# Mutations in a minibinder against a Gadus galectin

A site built mostly from β-strands asks a binder to satisfy exposed backbone groups while accommodating the side chains between them. On this galectin from Gadus, those side chains mix hydrophobic and charged chemistry at close range.

Target sequence: MADMLVKNRPLRVGETLTITGIPKTNVQRFVVNISSGVDHALHMSVQFHGAVIYNSYQGGVWGDEVRHGGFPFKYDKLFKFTISLTLEEFLVVLSDGSEIHFPNRLGASEYKDFSFDEGVLIRSFEIN

Starting minibinder, 63 residues: KTTINYDSEELKEPAEKMGAKKRFIDEDGNVVYLFEDEDGDYFTLTPDGTIEFLTEEEAAELL

Here is the predicted structure of the unmutated complex.
């Protein structure tokens, strides 16, 4: 069940999405998707064994995972991160300063649907 | 620019306390809040956490 769904608001090339939220106590993970229909241009899985895993989902198939070792997420603590879009990539900047360059595999100049799933309380959603 | 501050526990409040243009009940019995973002675009918020941005025509039907 989604904790928050934002529909029909494009994040365009050159714009930045800023998210604040709080991971729920003792969840195994929470998931952020930036989507086009059933496809995910960015699937960001924050897994509380200590890994953030990034992937895409297109045509019923998951792509190659990108993993990053930084994990600035704690149960019940407010986090903040940004996601910026270009034609080439999503740039994810985590609160510890980690920069994750995840390729824009679907190749669109905008994506307009966002979901936050499984174990997160979203406090703010901002596109600028 | 769009800014949405979200707290699901406040979804019972009147529209003006939420900063919304309206609070109403849709055809299916769901509470709906109507908001305007910083660019003048309208969006709805429902208690299940769904936020949907509207066309000008859709917004006009709700105003």
């Amino acid at each position: 069940m989604a904790d928050m769904l934002v529909k029909n608001r494009p994040l365009r090339v050159g714009e930045t999405l800023t998210i604040t939220g709080i991971p729920k106590t003792n969840v195994q993970r929470f998931v952020v998707n930036i989507s086009s229909g059933v496809d995910h241009a960015l699937h960001m899985s924050v897994q509380f064994h200590g890994a953030v895993i990034y992937n895409s989902y297109q045509g019923g198939v998951w792509g190659d995972e990108v993993r990053h070792g930084g994990f600035p997420f704690k149960y019940d603590k407010l986090f903040k991160f940004t996601i910026s879009l270009t034609l080439e990539e999503f740039l994810v900047v985590l609160s510890d300063g980690s920069e994750i360059h995840f390729p824009n595999r679907l190749g669109a100049s905008e994506y307009k649907d966002f979901s936050f799933d499984e174990g997160v309380l979203i406090r703010s959603f901002e596109i600028n | 620019k769009t800014t949405i501050n979200y707290d699901s526990e406040e979804l019972k409040e009147p529209a003006e306390k939420m900063g919304a243009k309206k609070r109403f009940i849709d055809e299916d019995g769901n509470v709906v809040y109507l908001f305007e973002d910083e660019d003048g675009d309208y969006f709805t918020l429902t208690p299940d956490g769904t936020i949907e941005f509207l066309t000008e025509e859709e917004a006009a039907e709700l105003l």

All structures and changes in binding described here are computational predictions, with no laboratory measurement behind them.

In the starting model, T2, I4 and Y6 of binder strand 1 form backbone hydrogen bonds with target I127, F125 and R123, respectively. G49, I51 and F53 of binder strand 5 pair with the backbone of target L5 and K7. Each trial mutates the parent sequence, meaning the best binder so far, and is compared with it.

## Trial 1: T2W/N5D

With T2W/N5D, the predicted affinity for the target falls. In the parent sequence, T2 hydrogen-bonds to target R9 and pairs with target I127, while N5 only grazes target R123 and S124. The variant cannot be placed reliably. Tryptophan may be too bulky to replace the small, polar threonine, but the new aspartate could also contribute.

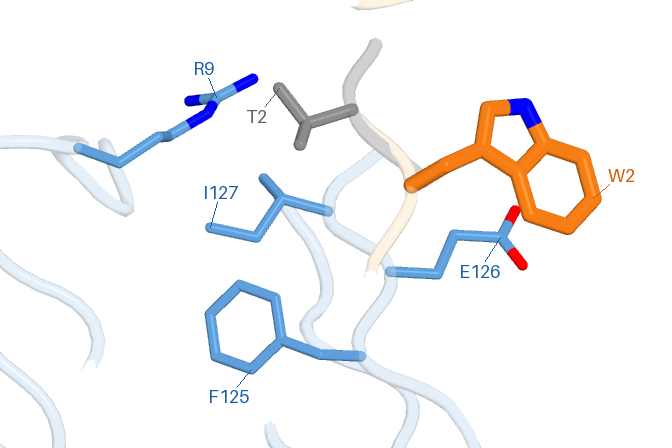
T2W laid onto the parent pose near target R9, F125, E126 and I127, with the old side chain gray, the new one orange and target residues blue. The close-ups each come from a single predicted structure, whose polar contacts are dashed; the text counts only contacts that most of the models share.

## Trial 2: D48Y/I51Q/F53Y

Once D48Y/I51Q/F53Y is introduced, the modelled interaction weakens sharply. Binder I51 originally rests against target M4 and V6, and binder F53 against target V6, N8 and R9; the binder's loop residue D48 hardly reaches target A2. No dependable pose emerges for the variant. Adding polar groups to hydrophobic contacts is a plausible cause, although no mutation is isolated.

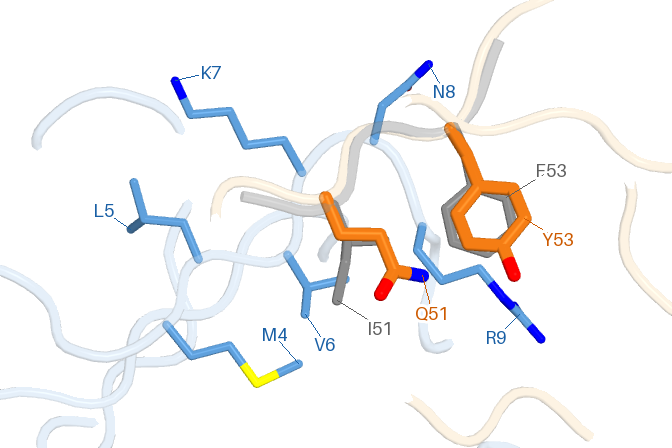
I51Q and F53Y beside target residues M4 through R9.

## Trial 3: Y6E/D7T

The model says Y6E/D7T greatly weakens the interface. Binder Y6 lies against target M4 in the parent sequence, whereas the adjacent loop residue D7 makes no lasting contact. The variant's binding mode is uncertain. A carboxylate is probably a poor substitute for an aromatic ring beside methionine.

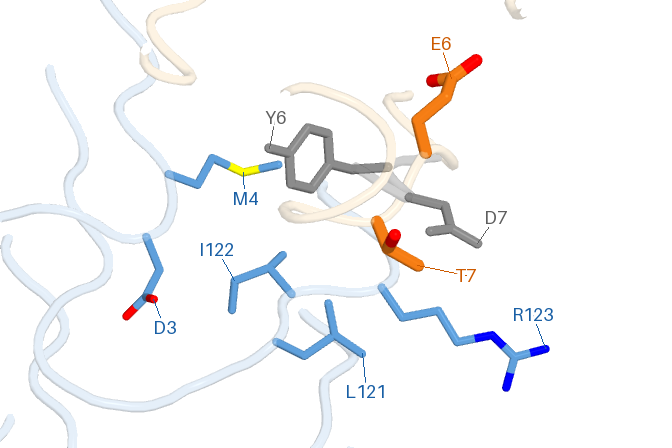
Y6E and D7T with target D3, M4, L121, I122 and R123.

## Trial 4: Y6D/D39N

With Y6D/D39N, the computed affinity falls steeply. The parent's D39 sits in a loop without stable target contacts, so suspicion rests on the loss of the ring against target M4. Aspartate offers little nonpolar surface, and the model again fails to settle on a pose.

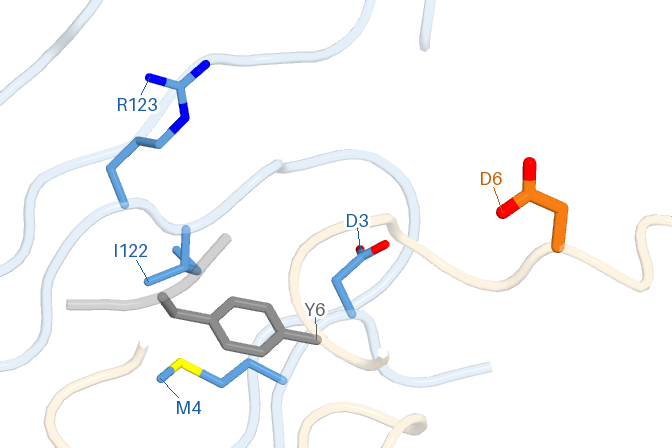
Y6D superimposed on the parent pose, with target D3, M4, I122 and R123.

## Trial 5: Y6T

Once Y6T is introduced alone, the predicted interaction weakens severely, and no trustworthy pose remains. Threonine is neutral and well suited to strands, so a loss at this position does not require negative charge. Its short side chain probably cannot cover target M4 as tyrosine does.

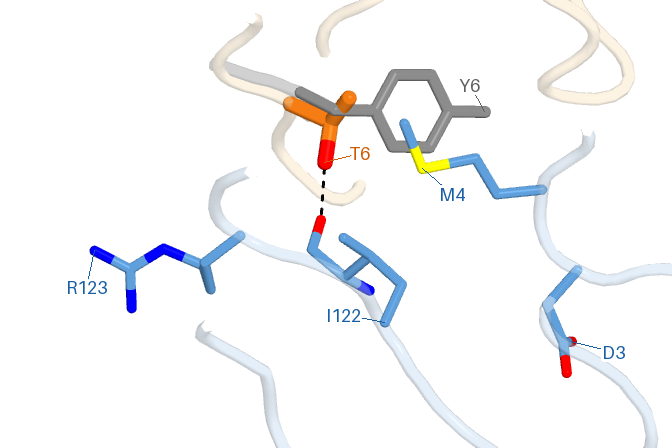
Y6T near target D3, M4, I122 and R123.

## Trial 6: T2L/I4Y

According to the model, T2L/I4Y weakens the interface. Binder position 2 trades its hydrogen bonds with target R9 and I127 for packing against target F125. Binder position 4 loses both packing and backbone pairing with that phenylalanine and meets target M4 instead. Binder I51 loses target M4, while binder T50 gains target L5. The new packing apparently does not repay the lost strand pairing.

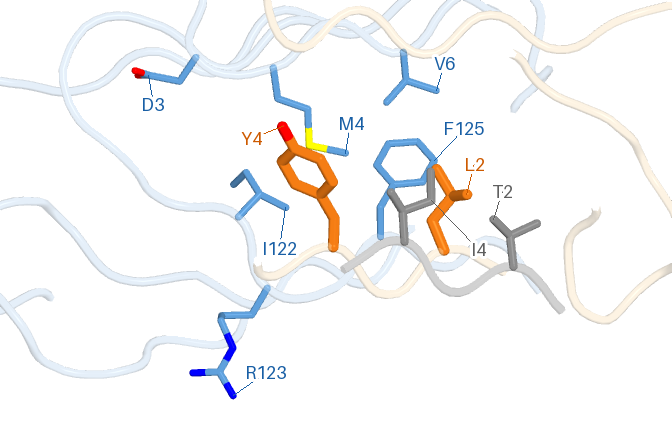
T2L and I4Y, with the old binder laid onto the new pose, near target M4, V6, R123 and F125.

## Trial 7: P14N/E36A/T50V

With P14N/E36A/T50V, the predicted affinity rises substantially, and the variant becomes the parent sequence. Binder T50 leans on target K7, whereas its replacement only brushes target L5 and K7. Binder positions 14, in a loop, and 36, in strand 3, have no persistent target contact before or after. The contacts do not explain the gain. Valine may favor the conformation of strand 5, but any of these mutations could be responsible.

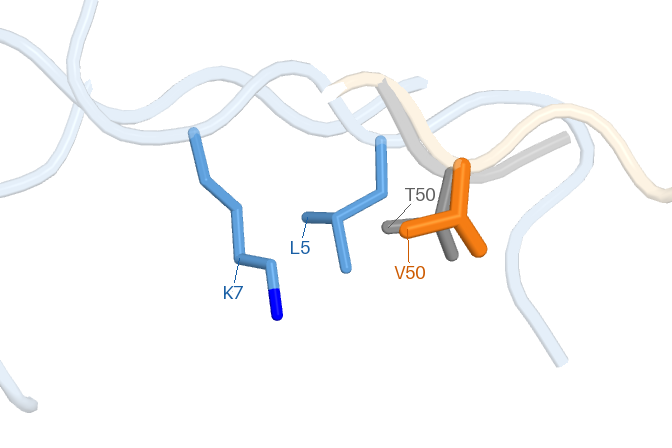
T50V beside target L5 and K7.

## Trial 8: N5S

Once N5S is introduced, the computed interaction weakens markedly. Asparagine and serine alike only skim target R123 and S124. Elsewhere, binder V50 gains packing with target L5, and binder I51 loses it with target M4. The local contacts leave so large a loss unexplained, which suggests an indirect effect on how the binder sits.

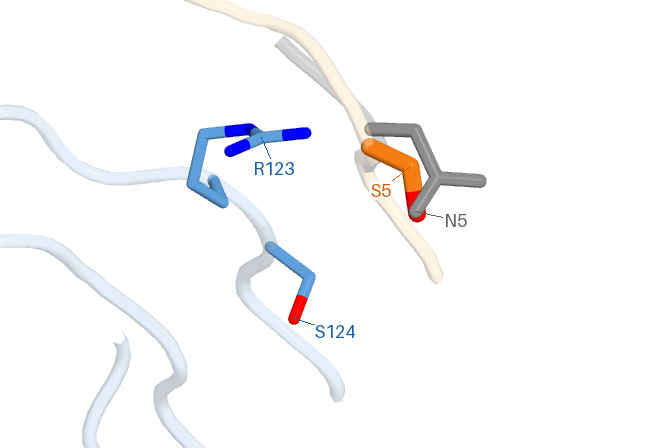
N5S next to target R123 and S124.

## Trial 9: K1R/I51T/F53I

The model says K1R/I51T/F53I weakens the interface drastically. The parent's terminal K1 contacts target N128 and forms a salt bridge with target E126, while binder I51 and F53 cover target M4, V6, N8 and R9. The variant has no reliable placement. Arginine preserves the charge, so the smaller strand 5 side chains are the likelier cause, though this is not tested separately.

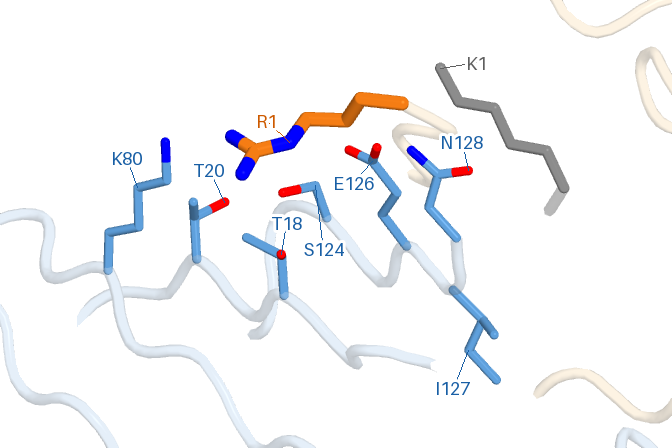
K1R overlaid on the parent pose, with target residues including E126, I127 and N128.

## Trial 10: Y6R/E52D

With Y6R/E52D, the expected affinity drops sharply. Binder R6 keeps the backbone bond to target R123 but loses the packing on target M4. Binder position 52 exchanges its packing and salt bridge with target K7 for a hydrogen bond to target N8.

The changes spread: binder K1 loses its salt bridge, and binder F53 leaves target N8. New contacts from binder T2 to target R9, and from binder D7 to target L121 and R123, apparently fail to compensate. The result is consistent with the earlier replacements of binder Y6.

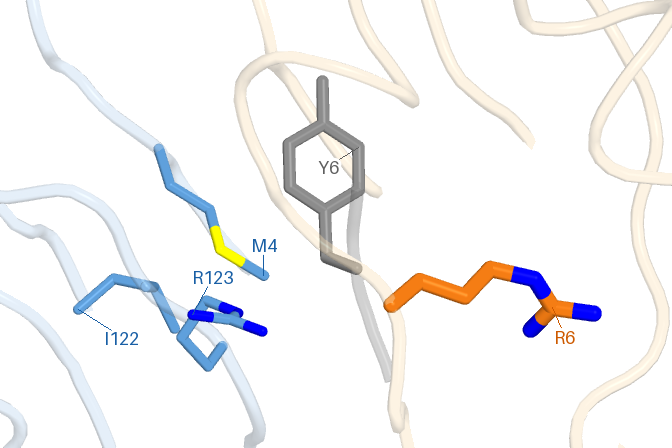
Y6R with target M4, I122 and R123.

## Trial 11: E52D

Once E52D is introduced by itself, the predicted interaction strengthens, and the mutation joins the parent sequence. Aspartate retains the packing and salt bridge with target K7 and adds a hydrogen bond to target N8, although binder F53 loses its backbone bond to that asparagine. The shorter acid seems well placed to serve both target residues. This also implicates Y6R in the preceding loss.

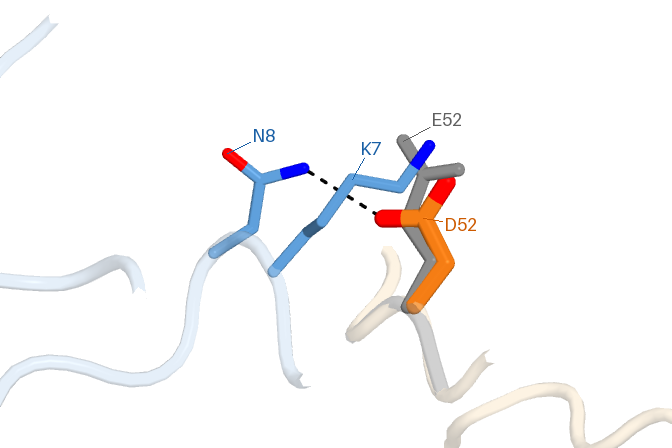
E52D beside target K7 and N8.

## Trial 12: T2I/Y6R

In the model, T2I/Y6R greatly weakens the interface. The pose shifts, and strand 1 slips in register: binder position 2 pairs with target F125 instead of I127, and binder I4 with target R123 instead of F125. Binder R6 lacks the contact with target M4, binder K1 leaves target N128, and binder D7 meets target L121. The original threonine and tyrosine may together help hold the register.

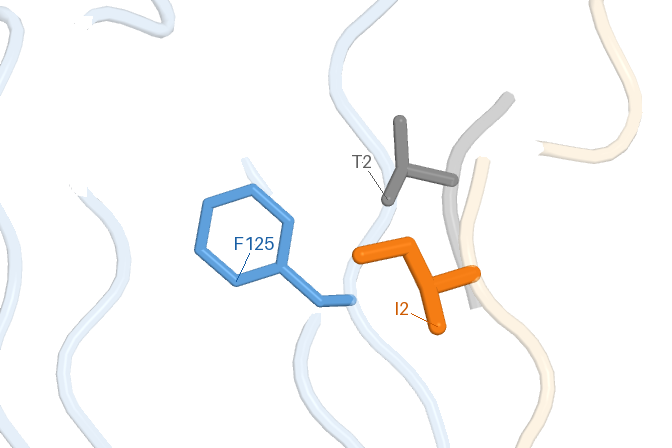
T2I near target F125, with the old binder laid onto the new pose.

## Trial 13: K1M/N5S/D52E

With K1M/N5S/D52E, the modelled affinity falls far below that of the parent sequence. Methionine still touches target N128 but cannot form the salt bridge with target E126. Glutamate stays against target K7 yet loses the salt bridge and the hydrogen bond to target N8, which bonds to the binder's F53 backbone again. Serine remains peripheral, but N5S is costly alone, so the share due to these lost polar contacts is unclear.

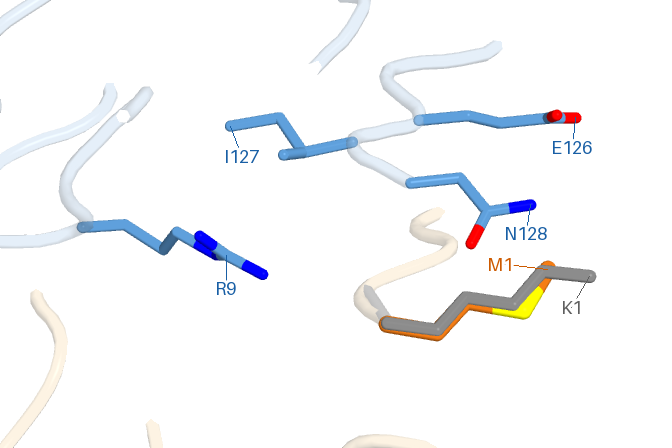
K1M with target R9, E126, I127 and N128.

## Trial 14: S8V/A15P

Once S8V/A15P is introduced, the computed interaction strengthens, and both mutations are carried forward. Neither binder position 8, in helix 1, nor 15, in a loop, engages the target steadily in either design, so direct contacts offer no explanation. Proline might stiffen the loop, or valine might improve packing within the binder.

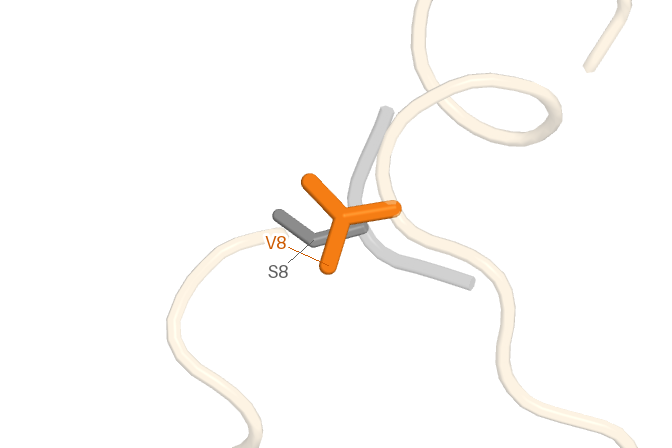
S8V, with no target residue close enough to be drawn.

## Trial 15: N5S/R23Q/V50T

The model says N5S/R23Q/V50T weakens the interface. Binder position 5 loses its faint contact with target S124, binder position 23 in strand 2 stays uninvolved, and binder position 50 still only grazes target L5 and K7. These small changes explain little. N5S is a candidate, given its effect alone, although the loss here is less severe.

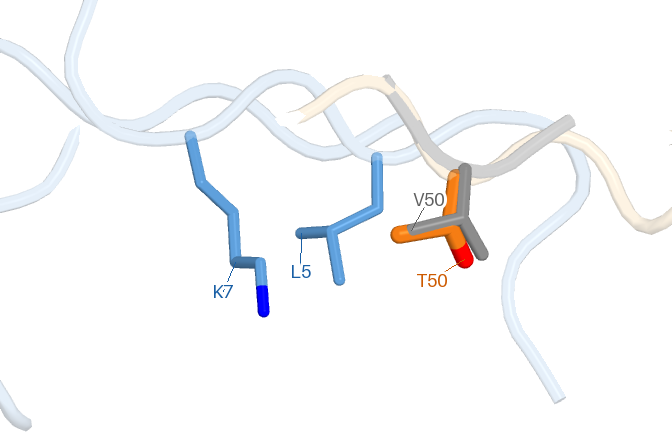
V50T beside target L5 and K7.

## Trial 16: F53W

With F53W, the predicted affinity falls steeply. Tryptophan keeps the packing against target V6, N8 and R9 and the backbone pairing with target K7, but binder I4 loses its packing on target F125. The larger ring may preserve its own contacts at the expense of the fit of strand 1.

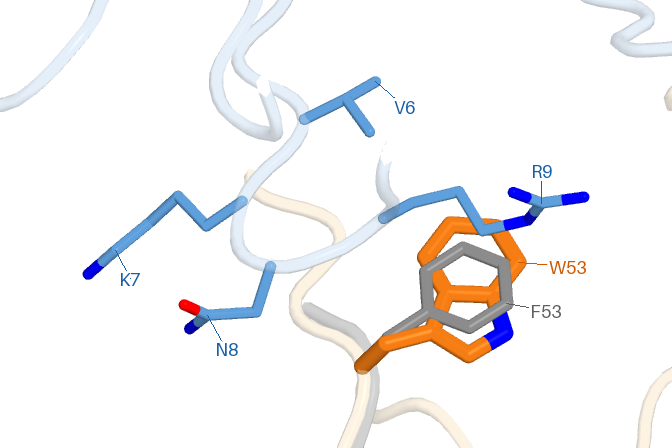
F53W among target V6, K7, N8 and R9.

## The resulting design: S8V/P14N/A15P/E36A/T50V/E52D

The best design is that of trial 14, which also inherits the mutations of trials 7 and 11. It is predicted to bind far better than the starting sequence, and its interface is modelled with confidence.

Final sequence: KTTINYDVEELKENPEKMGAKKRFIDEDGNVVYLFADEDGDYFTLTPDGVIDFLTEEEAAELL

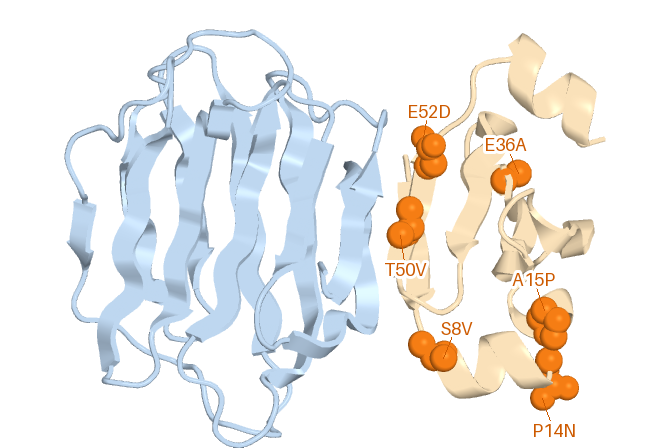
The final complex, with the target pale blue, the binder pale orange and side chains that differ from the start as orange spheres.

## What this target asks of a binder

The predictions favor backbone pairing along two target segments: binder T2, I4 and Y6 with target I127, F125 and R123, and binder G49, I51 and F53 with target L5 and K7.

On binder strand 1, they favor tyrosine at 6 against target M4, and asparagine over serine at 5 despite its slight contact. Threonine at 2, bonding to target R9, and isoleucine at 4, against target F125, also appear preferred, as does lysine at 1, but this evidence comes only from combined mutations. On binder strand 5, the models favor a short acid at 52 for target K7 and N8, phenylalanine at 53 and, less directly, a hydrophobic isoleucine at 51 for target M4 and V6.

The predictions argue against small or charged residues at binder position 6, tryptophan at 53, and combinations that disturb strand pairing or make position 51 polar. They also reward some sets of mutations with little or no target contact, so the scaffold behind the interface deserves attention too.